Reading an Oyster Lectin Surface: A Minibinder Worked Example

A tryptophan stood exposed on a helix of the target, a large, flat, mostly nonpolar side chain of the kind a binder can cover well. The target was a C-type lectin domain-containing protein from the oyster family, Ostreidae; domains of this fold are best known for binding carbohydrates. The binder was a small single-chain protein of 81 residues. Everything reported here, structures and outcomes alike, was computed by prediction and never measured in a laboratory.

Target sequence: MVCRSLLLALIYVFTLNSCKGAGCHHGWVAYTDKCYMFSHMAEPWPTASSYCHSYHGKLAEPITPGEQSFLASHASSQKHLYWIGISDVIVENQWIYSSTQHSLVVSNWRHGQPDGHSGENCVLMDGHSQGQWRDTHCHVSERFVCEISLEESSFASPIAIIG
Starting binder sequence: MEPKIYKYESEDGNLYVLGRYKGYLFSFPIKKEGDKYKVKAFIFDKNMNLRKEFSFSSSKSKEEIFKEVTKEIMEFIDSLQ

Predicted starting complex, target first:
Amino acid sequence: MVCRSLLLALIYVFTLNSCKGAGCHHGWVAYTDKCYMFSHMAEPWPTASSYCHSYHGKLAEPITPGEQSFLASHASSQKHLYWIGISDVIVENQWIYSSTQHSLVVSNWRHGQPDGHSGENCVLMDGHSQGQWRDTHCHVSERFVCEISLEESSFASPIAIIG
Amino acid sequence: MEPKIYKYESEDGNLYVLGRYKGYLFSFPIKKEGDKYKVKAFIFDKNMNLRKEFSFSSSKSKEEIFKEVTKEIMEFIDSLQ
Repeated sequence: MVCRSLLLALIYVFTLNSCKGAGCHHGWVAYTDKCYMFSHMAEPWPTASSYCHSYHGKLAEPITPGEQSFLASHASSQKHLYWIGISDVIVENQWIYSSTQHSLVVSNWRHGQPDGHSGENCVLMDGHSQGQWRDTHCHVSERFVCEISLEESSFASPIAIIG
Repeated sequence: MEPKIYKYESEDGNLYVLGRYKGYLFSFPIKKEGDKYKVKAFIFDKNMNLRKEFSFSSSKSKEEIFKEVTKEIMEFIDSLQ
């Protein structure tokens, strides 16, 4: 339970309106301590980054095998291509996490990837290939995944009825 | 110093610009919409935090727009130094 509460079923609903971090924004998907938005709109990578910033978040940066597996599975179920927060445009010819400039600690490259030339390449999760990664030019419009912490989603819905 | 710029012109006549200047990343697609171009520019710092965003429509050529927007972005970045 991520929320501290005093509980009666009906009183619980009416008296607890501050259970922050209990859930994500409507339509976002929770995993561990983060919320993810798999967009329905397609944008170039920098535009997608700006969109995620408007939620005080960033393009998704998988840093654990579990997070990577979750993202890959969800992208695969949706069968779309999604930008993530990895590119070689911030530090030329180096695949890094955009928000920190750190080298990757997990990866999920499709066989034969990355295969782009130097400069201007960004990473997609390919939902048609089980969420495996490939690179393409950052100007291409694709769907994207935003991530935010559960704390940043403090506007989440009221806490659930105690079961 | 000079920005490092990547330009891509699509078959439908849009121009996509991505560049780096003094540790900032900037992007502005110049998209054909009717008899004008729509431009949407973003400027990010080293950690991809958005520092400035602006958009406009123009009947100038893609080359004129590219030169003017690049200059404006460089001036904005220089003002942060």

The tryptophan was target Trp45. Beside it on the helices lay target Pro46, Thr47, Ser49, Ser50 and His53, and around it ran loops carrying Val89, Ile90, Glu92, Ser98, Ser99, Gln101, Cys138 and His139. In the starting model, binder Met48 packed against Trp45, Ile90 and Ser98. Binder Phe42 and Phe44 covered the helix serines, Leu50 sat on His53, and Leu18 and Leu25 lay on Val89. Binder Tyr8 and Tyr16 met His139, while Lys4 and Arg20 formed salt bridges with Glu92. The starting binder was the first reference, and a mutant replaced the reference only if its predicted affinity increased.

Mutant 1. Leu25→Ile + Phe44→Gln changed two strand residues of the binder. Predicted affinity decreased greatly. In the reference, Leu25 packed on target Val89 and Phe44 on Ser49 and Ser50. The mutant had no reliably modelled pose, so its new contacts could not be read. Polar glutamine was probably a poor substitute for an aromatic ring, but the pair did not show which mutation did the harm.

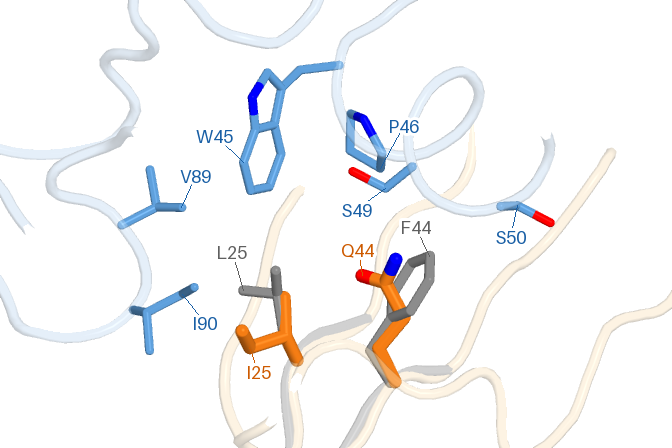
Close-up of Leu25→Ile + Phe44→Gln laid onto the earlier pose, with old side chains gray, new ones orange, and target residues including Trp45, Ser49, Ser50 and Val89 blue. Only one of the repeated predictions is pictured each time, with dashes for its possible hydrogen bonds; a bond that most other predictions lack is treated as absent in the text.

Mutant 2. Met48→Val + Asn49→His fell in the binder loop facing Trp45 and His53. The result was a large decrease in predicted affinity. Met48 had packed on target Trp45, Ile90 and Ser98, whereas Asn49 had only grazed His53. Again the model gave no trustworthy placement. Valine is shorter than methionine and may have covered less of this surface, though the histidine could not be excluded as a cause.

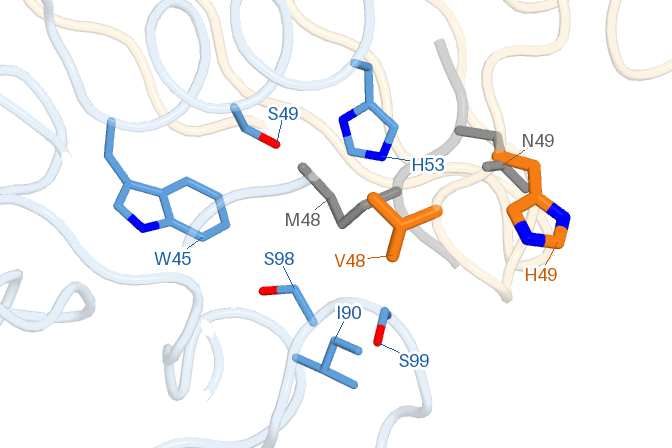
Close-up of Met48→Val + Asn49→His, with target Trp45, His53, Ile90 and Ser98 among the residues drawn.

Mutant 3. Tyr8→Glu + Asn47→Arg paired a strand residue with a loop residue. Predicted affinity decreased, though less drastically than in the mutants before it. Tyr8 had packed on target His139, and Asn47 had made only light contact with Ser98, Ser99 and Thr100. The new pose was too uncertain to interpret. Losing the aromatic ring beside His139 was a plausible cause, but the mutations were not separated here.

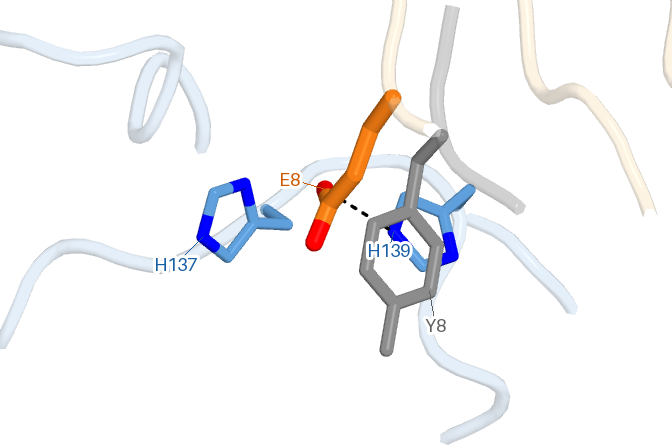
Close-up of Tyr8→Glu near target His137 and His139.

Mutant 4. Pro29→Glu + Phe42→Leu altered two strand positions, and predicted affinity increased greatly. Both mutations were carried into the new reference. Position 29 had no steady contact with the target before or after. At position 42, phenylalanine had packed on target Thr47 and Ser50, while leucine packed on Pro46, a nonpolar pairing that may have helped. Elsewhere, binder Tyr6 gained a hydrogen bond to Glu92 and Asn49 now packed on His53. The contacts did not reveal what Glu29 contributed, so credit stayed with the pair.

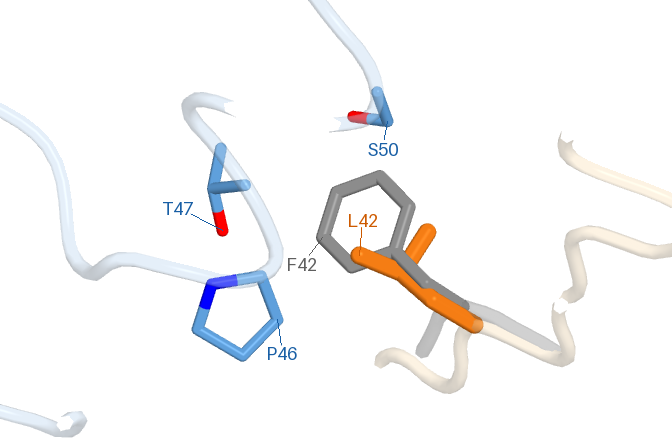
Close-up of Phe42→Leu with target Pro46, Thr47 and Ser50.

Mutant 5. Leu50→His was a single mutation in the loop over the target helix. It brought a large decrease in predicted affinity. Leu50 had packed firmly on target His53; His50 made only light contact with Ser50 and His53. Binder Asn47 also lost its hydrogen bond to the backbone of Ser99. The likely reason was that a polar ring replaced a fully nonpolar side chain.

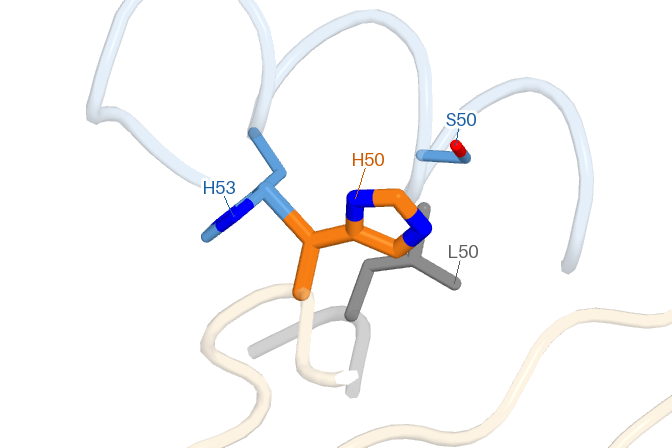
Close-up of Leu50→His with target Ser50 and His53.

Mutant 6. Leu50→Ala tested the same position with a small nonpolar residue. Here too, predicted affinity decreased greatly. Ala50 no longer reached target His53 and only brushed Ser50, and the Asn47 hydrogen bond to the Ser99 backbone disappeared as before. Alanine is nonpolar but small, so size as well as polarity appeared to matter at position 50.

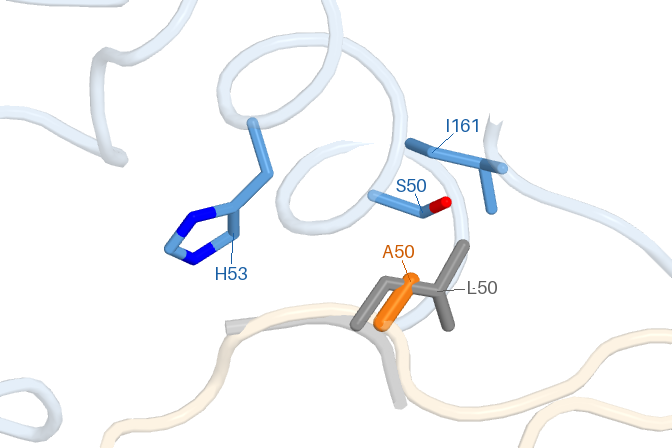
Close-up of Leu50→Ala with target Ser50, His53 and Ile161.

Mutant 7. Asn47→Arg placed a long, positively charged side chain in the binder loop near the target serines. Predicted affinity increased, and Arg47 joined the reference. The contacts explained this poorly. Asn47 gave up its hydrogen bond to the Ser99 backbone, and Arg47 touched Ser98 and Ser99 only lightly, although neighboring Met48 now packed on Ser99. Since arginine was favorable here alone, Glu8 became the likelier culprit in mutant 3, with the caution that the reference had changed since then.

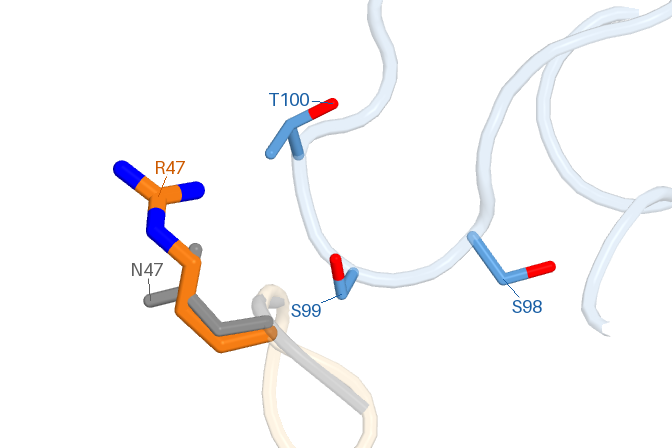
Close-up of Asn47→Arg with target Ser98, Ser99 and Thr100.

Mutant 8. Leu25→Phe enlarged a nonpolar strand residue. Its predicted affinity decreased greatly. Leu25 had packed on target Trp45, Val89 and Ile90, but Phe25 kept only Ile90. Binder Arg20 also lost its packing on Val89 and its hydrogen bond to the Ile90 backbone. A bulky aromatic ring probably did not fit where leucine had, and it seemed to disturb its neighbor.

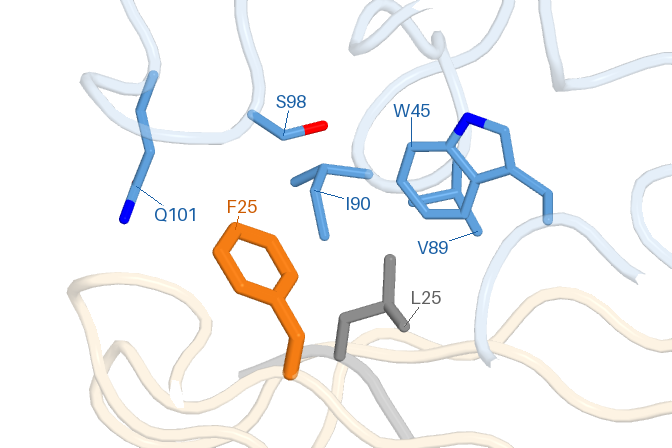
Close-up of Leu25→Phe with target Trp45, Val89, Ile90, Ser98 and Gln101.

Mutant 9. Arg20→Ile + Leu42→Val introduced branched nonpolar residues on two strands. A large decrease in predicted affinity followed. Arg20 had packed on target Val89 and Ile90, hydrogen-bonded to their backbones and formed a salt bridge with Glu92. Ile20 kept the packing but lost the polar contacts. Val42 still packed on Pro46, and binder Leu25 lost Ile90. The missing charge pairing with Glu92 was one possible reason, but smaller Val42 was also a candidate.

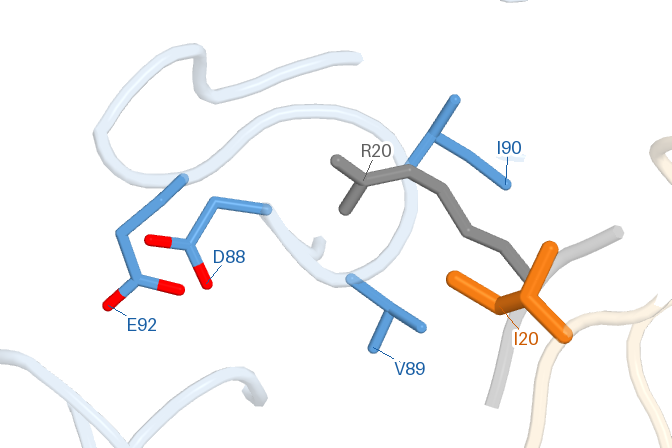
Close-up of Arg20→Ile with target Asp88, Val89, Ile90 and Glu92.

Mutant 10. Gly23→Trp + Lys46→Leu changed two binder loop residues whose backbones hydrogen-bonded to target Gln101. Predicted affinity decreased. Both of those hydrogen bonds were lost; Trp23 found no steady partner, while Leu46 packed on Ile90. Arg47 gained contact with Ser99, including a hydrogen bond to its backbone, but Leu18 and Arg20 lost contacts with Val89. Losing the polar links to Gln101 may have outweighed the added nonpolar surface.

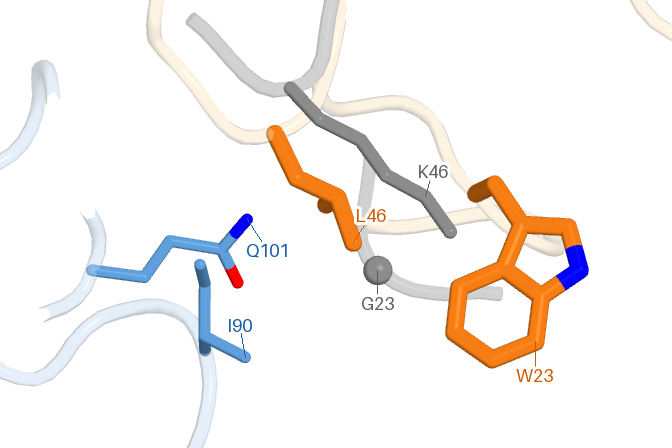
Close-up of Gly23→Trp + Lys46→Leu with target Ile90 and Gln101.

Mutant 11. Leu18→Phe enlarged a strand residue near the middle of the interface. Predicted affinity decreased greatly. Leu18 had packed on target Val89 and Cys138, but the mutant could not be placed with confidence, so no replacement contacts could be described. The simplest inference was that phenylalanine was too large for the space leucine had occupied.

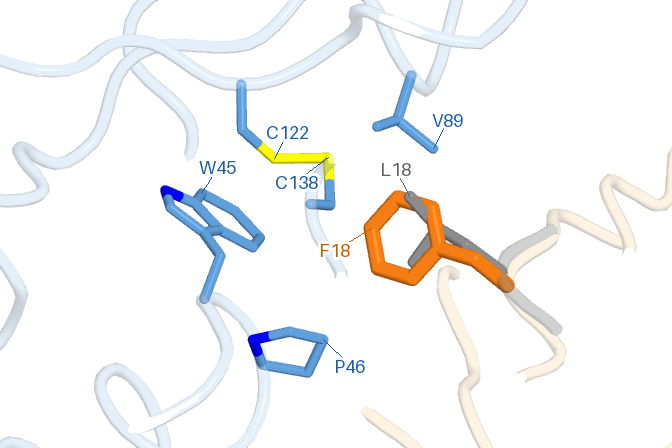
Close-up of Leu18→Phe with target Trp45, Pro46, Val89, Cys122 and Cys138.

Mutant 12. Tyr8→Phe + Arg20→Glu removed a hydroxyl group and reversed a charge. Predicted affinity stayed about the same, so the reference was kept. Phe8 still packed on target His139, as Tyr8 had. Glu20 lost the salt bridge with Glu92 and the backbone hydrogen bonds, keeping only its packing on Ile90. Binder Lys4, however, gained hydrogen bonds to the backbones of Val89 and Ile90, which may have offset the loss. The pair could also have hidden opposing effects.

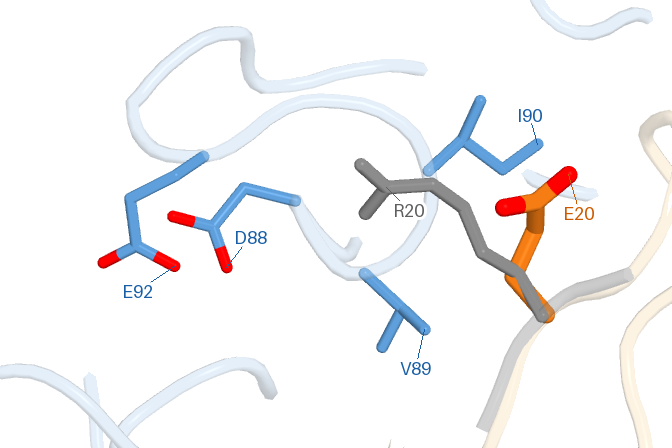
Close-up of Arg20→Glu with target Asp88, Val89, Ile90 and Glu92.

Mutant 13. Tyr16→Met + Phe44→Met replaced two aromatic strand residues with flexible nonpolar ones. The outcome was a large decrease in predicted affinity. Met16 kept the contact with target His139 and added Pro44. Met44 kept Ser49 and Ser50 but lost Pro46, and binder Leu42 shifted from Pro46 to Ser50. The loss of aromatic character probably mattered, but at which position remained unresolved.

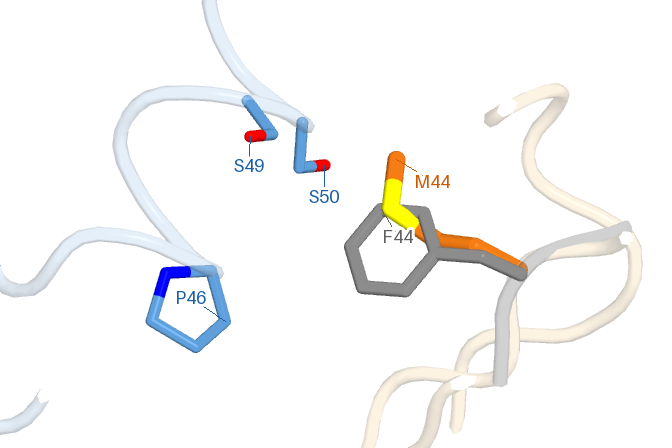
Close-up of Phe44→Met with target Pro46, Ser49 and Ser50.

Mutant 14. Phe44→Val + Glu53→Asp joined a contact residue to one with no steady target contact. Predicted affinity decreased greatly. Phe44 had packed on target Pro46, Ser49 and Ser50. No dependable pose emerged for the mutant. Valine's smaller, nonaromatic side chain was the natural suspect, but this pair alone could not prove it.

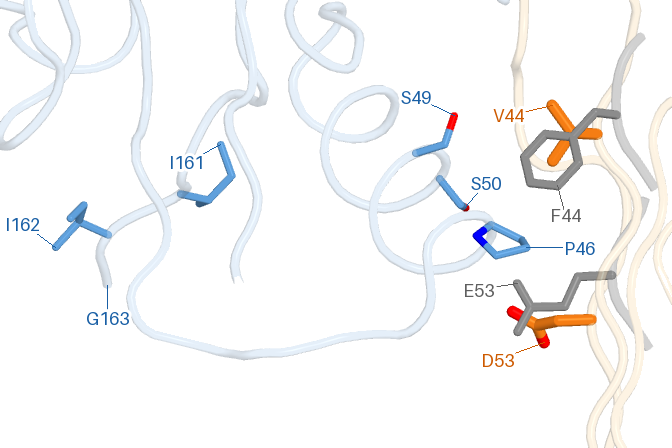
Close-up of Phe44→Val + Glu53→Asp, with target Pro46, Ser49, Ser50 and Ile161 among the residues drawn.

Mutant 15. Phe44→Val was then tested without the change at position 53. Once more, predicted affinity decreased greatly and the pose was unreliable. The valine mutation was therefore sufficient for a large loss by itself. The likely reason was that valine could not replace the broad aromatic surface that had covered target Pro46, Ser49 and Ser50.

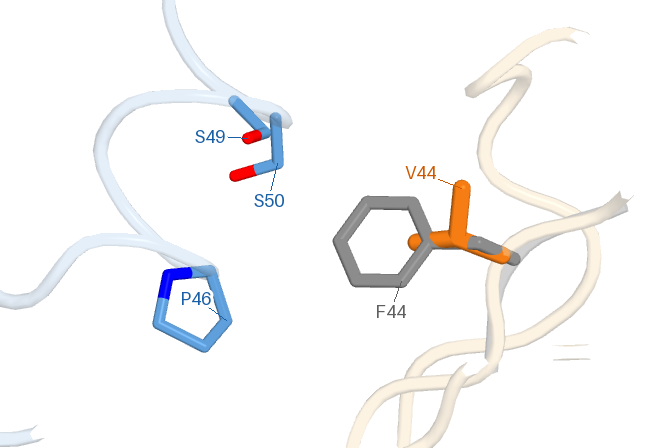
Close-up of Phe44→Val laid onto the earlier pose, with target Pro46, Ser49 and Ser50.

Mutant 16. Met48→Ile exchanged a long, flexible side chain for a branched one in the binder loop. It decreased predicted affinity greatly. Met48 had packed on target Trp45, Ser98 and Ser99; Ile48 kept only Ser98. Nearby, Arg20 lost Val89, Leu25 lost Ile90 and Phe44 lost Ser49. Isoleucine's shorter reach probably left Trp45 less well covered, in keeping with the earlier valine result.

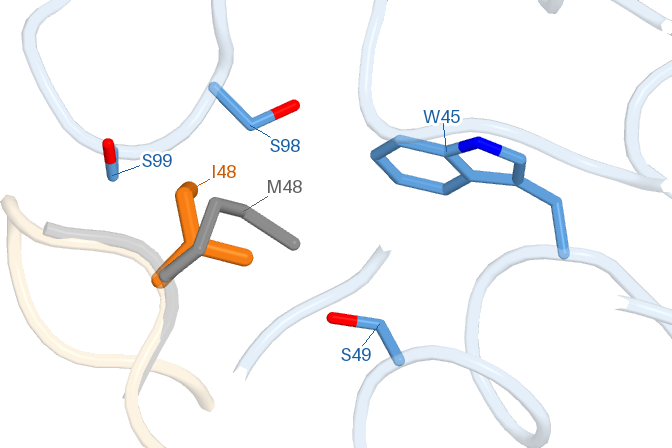
Close-up of Met48→Ile with target Trp45, Ser49, Ser98 and Ser99.

Mutant 17. Leu18→Ile + Ser27→Met changed neighboring strands of the interface. Predicted affinity decreased greatly, even though the mutated residues kept or added contacts. Ile18 still packed on target Val89 and Cys138, and Met27 extended from Pro46 to Pro44 and His139. Yet Leu25 lost Ile90, Phe44 lost Ser49 and Met48 lost Ser99. Bulky Met27 may have displaced these neighbors, although Ile18 could have contributed.

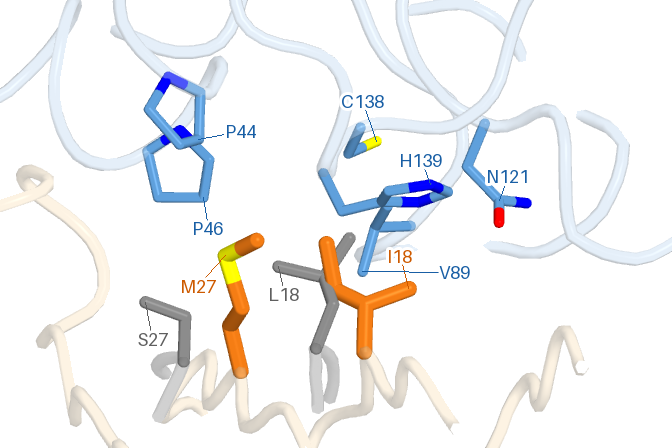
Close-up of Leu18→Ile + Ser27→Met, with target Pro44, Pro46, Val89, Cys138 and His139 among the residues drawn.

Mutant 18. Tyr6→His + Arg20→Val altered two strand residues that had both contacted target Glu92. Predicted affinity increased, and both mutations entered the reference. His6 lost the hydrogen bond to Glu92 and only grazed Asn121. Val20 gave up the salt bridge and backbone hydrogen bonds but still packed on Val89 and Ile90, while Lys4 gained a hydrogen bond to the Val89 backbone. A nonpolar side chain may have suited Val89 and Ile90, but Ile20 had kept the same packing in the unfavorable mutant 9, so the partner mutations clearly needed weighing too.

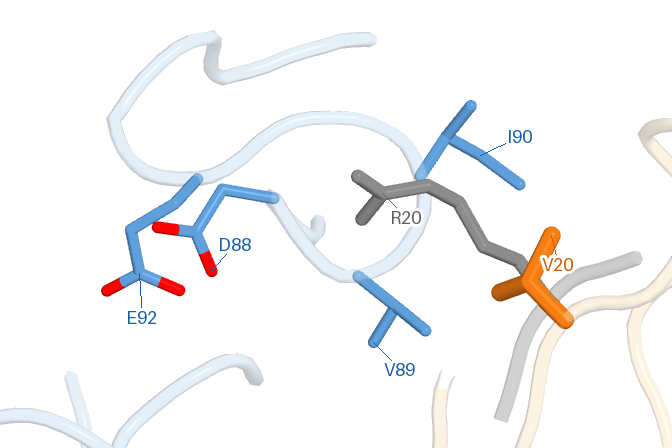
Close-up of Arg20→Val with target Asp88, Val89, Ile90 and Glu92.

The last reference, mutant 18, was the overall best, with a large increase in predicted affinity over the starting binder and a confidently modelled interface. It carried Tyr6→His, Arg20→Val, Pro29→Glu, Phe42→Leu and Asn47→Arg.

Final binder sequence: MEPKIHKYESEDGNLYVLGVYKGYLFSFEIKKEGDKYKVKALIFDKRMNLRKEFSFSSSKSKEEIFKEVTKEIMEFIDSLQ

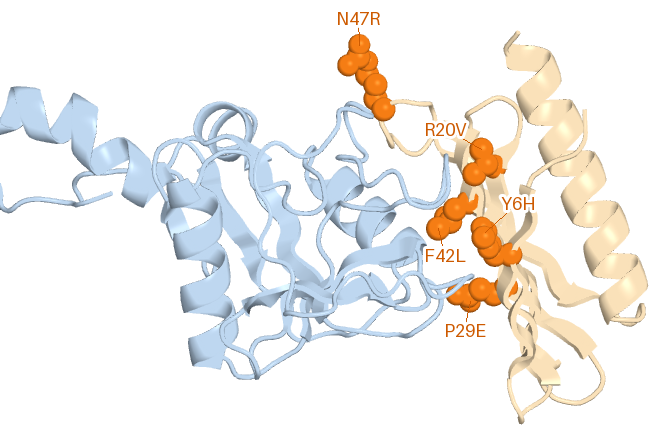
The whole final complex, with the target pale blue, the binder pale orange, and the side chains that differ from the start shown as orange spheres.

What this target wanted from a binder, according to the predictions, was a closely fitted nonpolar surface. The clearest evidence came from single mutations. Position 44 favored phenylalanine over target Pro46, Ser49 and Ser50, and valine was not enough. Position 48 favored methionine, long enough to cover Trp45 and reach Ser98. Position 50 favored leucine against His53, since histidine and alanine both fell short. Leucine was also preferred to phenylalanine at position 18, against Val89 and Cys138, and at position 25, against Trp45 and Val89. Isoleucine at either site appeared only in unfavorable pairs, so its own effect remained open.

Other lessons were more tentative. Position 8 seemed to want an aromatic ring against His139, with or without the hydroxyl. Position 42 accepted leucine on Pro46 in a favorable pair, while valine appeared in an unfavorable one. Position 20 did not need its salt bridge with Glu92: valine succeeded alongside His6, and glutamate was neutral alongside Phe8. Arginine at position 47 was favorable alone, for reasons the contacts left unclear.

The predictions therefore favored keeping the backbone of position 46 hydrogen-bonded to Gln101 and leaving small Ser27 against Pro46. They advised against enlarging the central leucines, trimming Phe44, Met48 or Leu50, or judging a mutation by added contact alone, because new contacts could come at the expense of neighboring ones.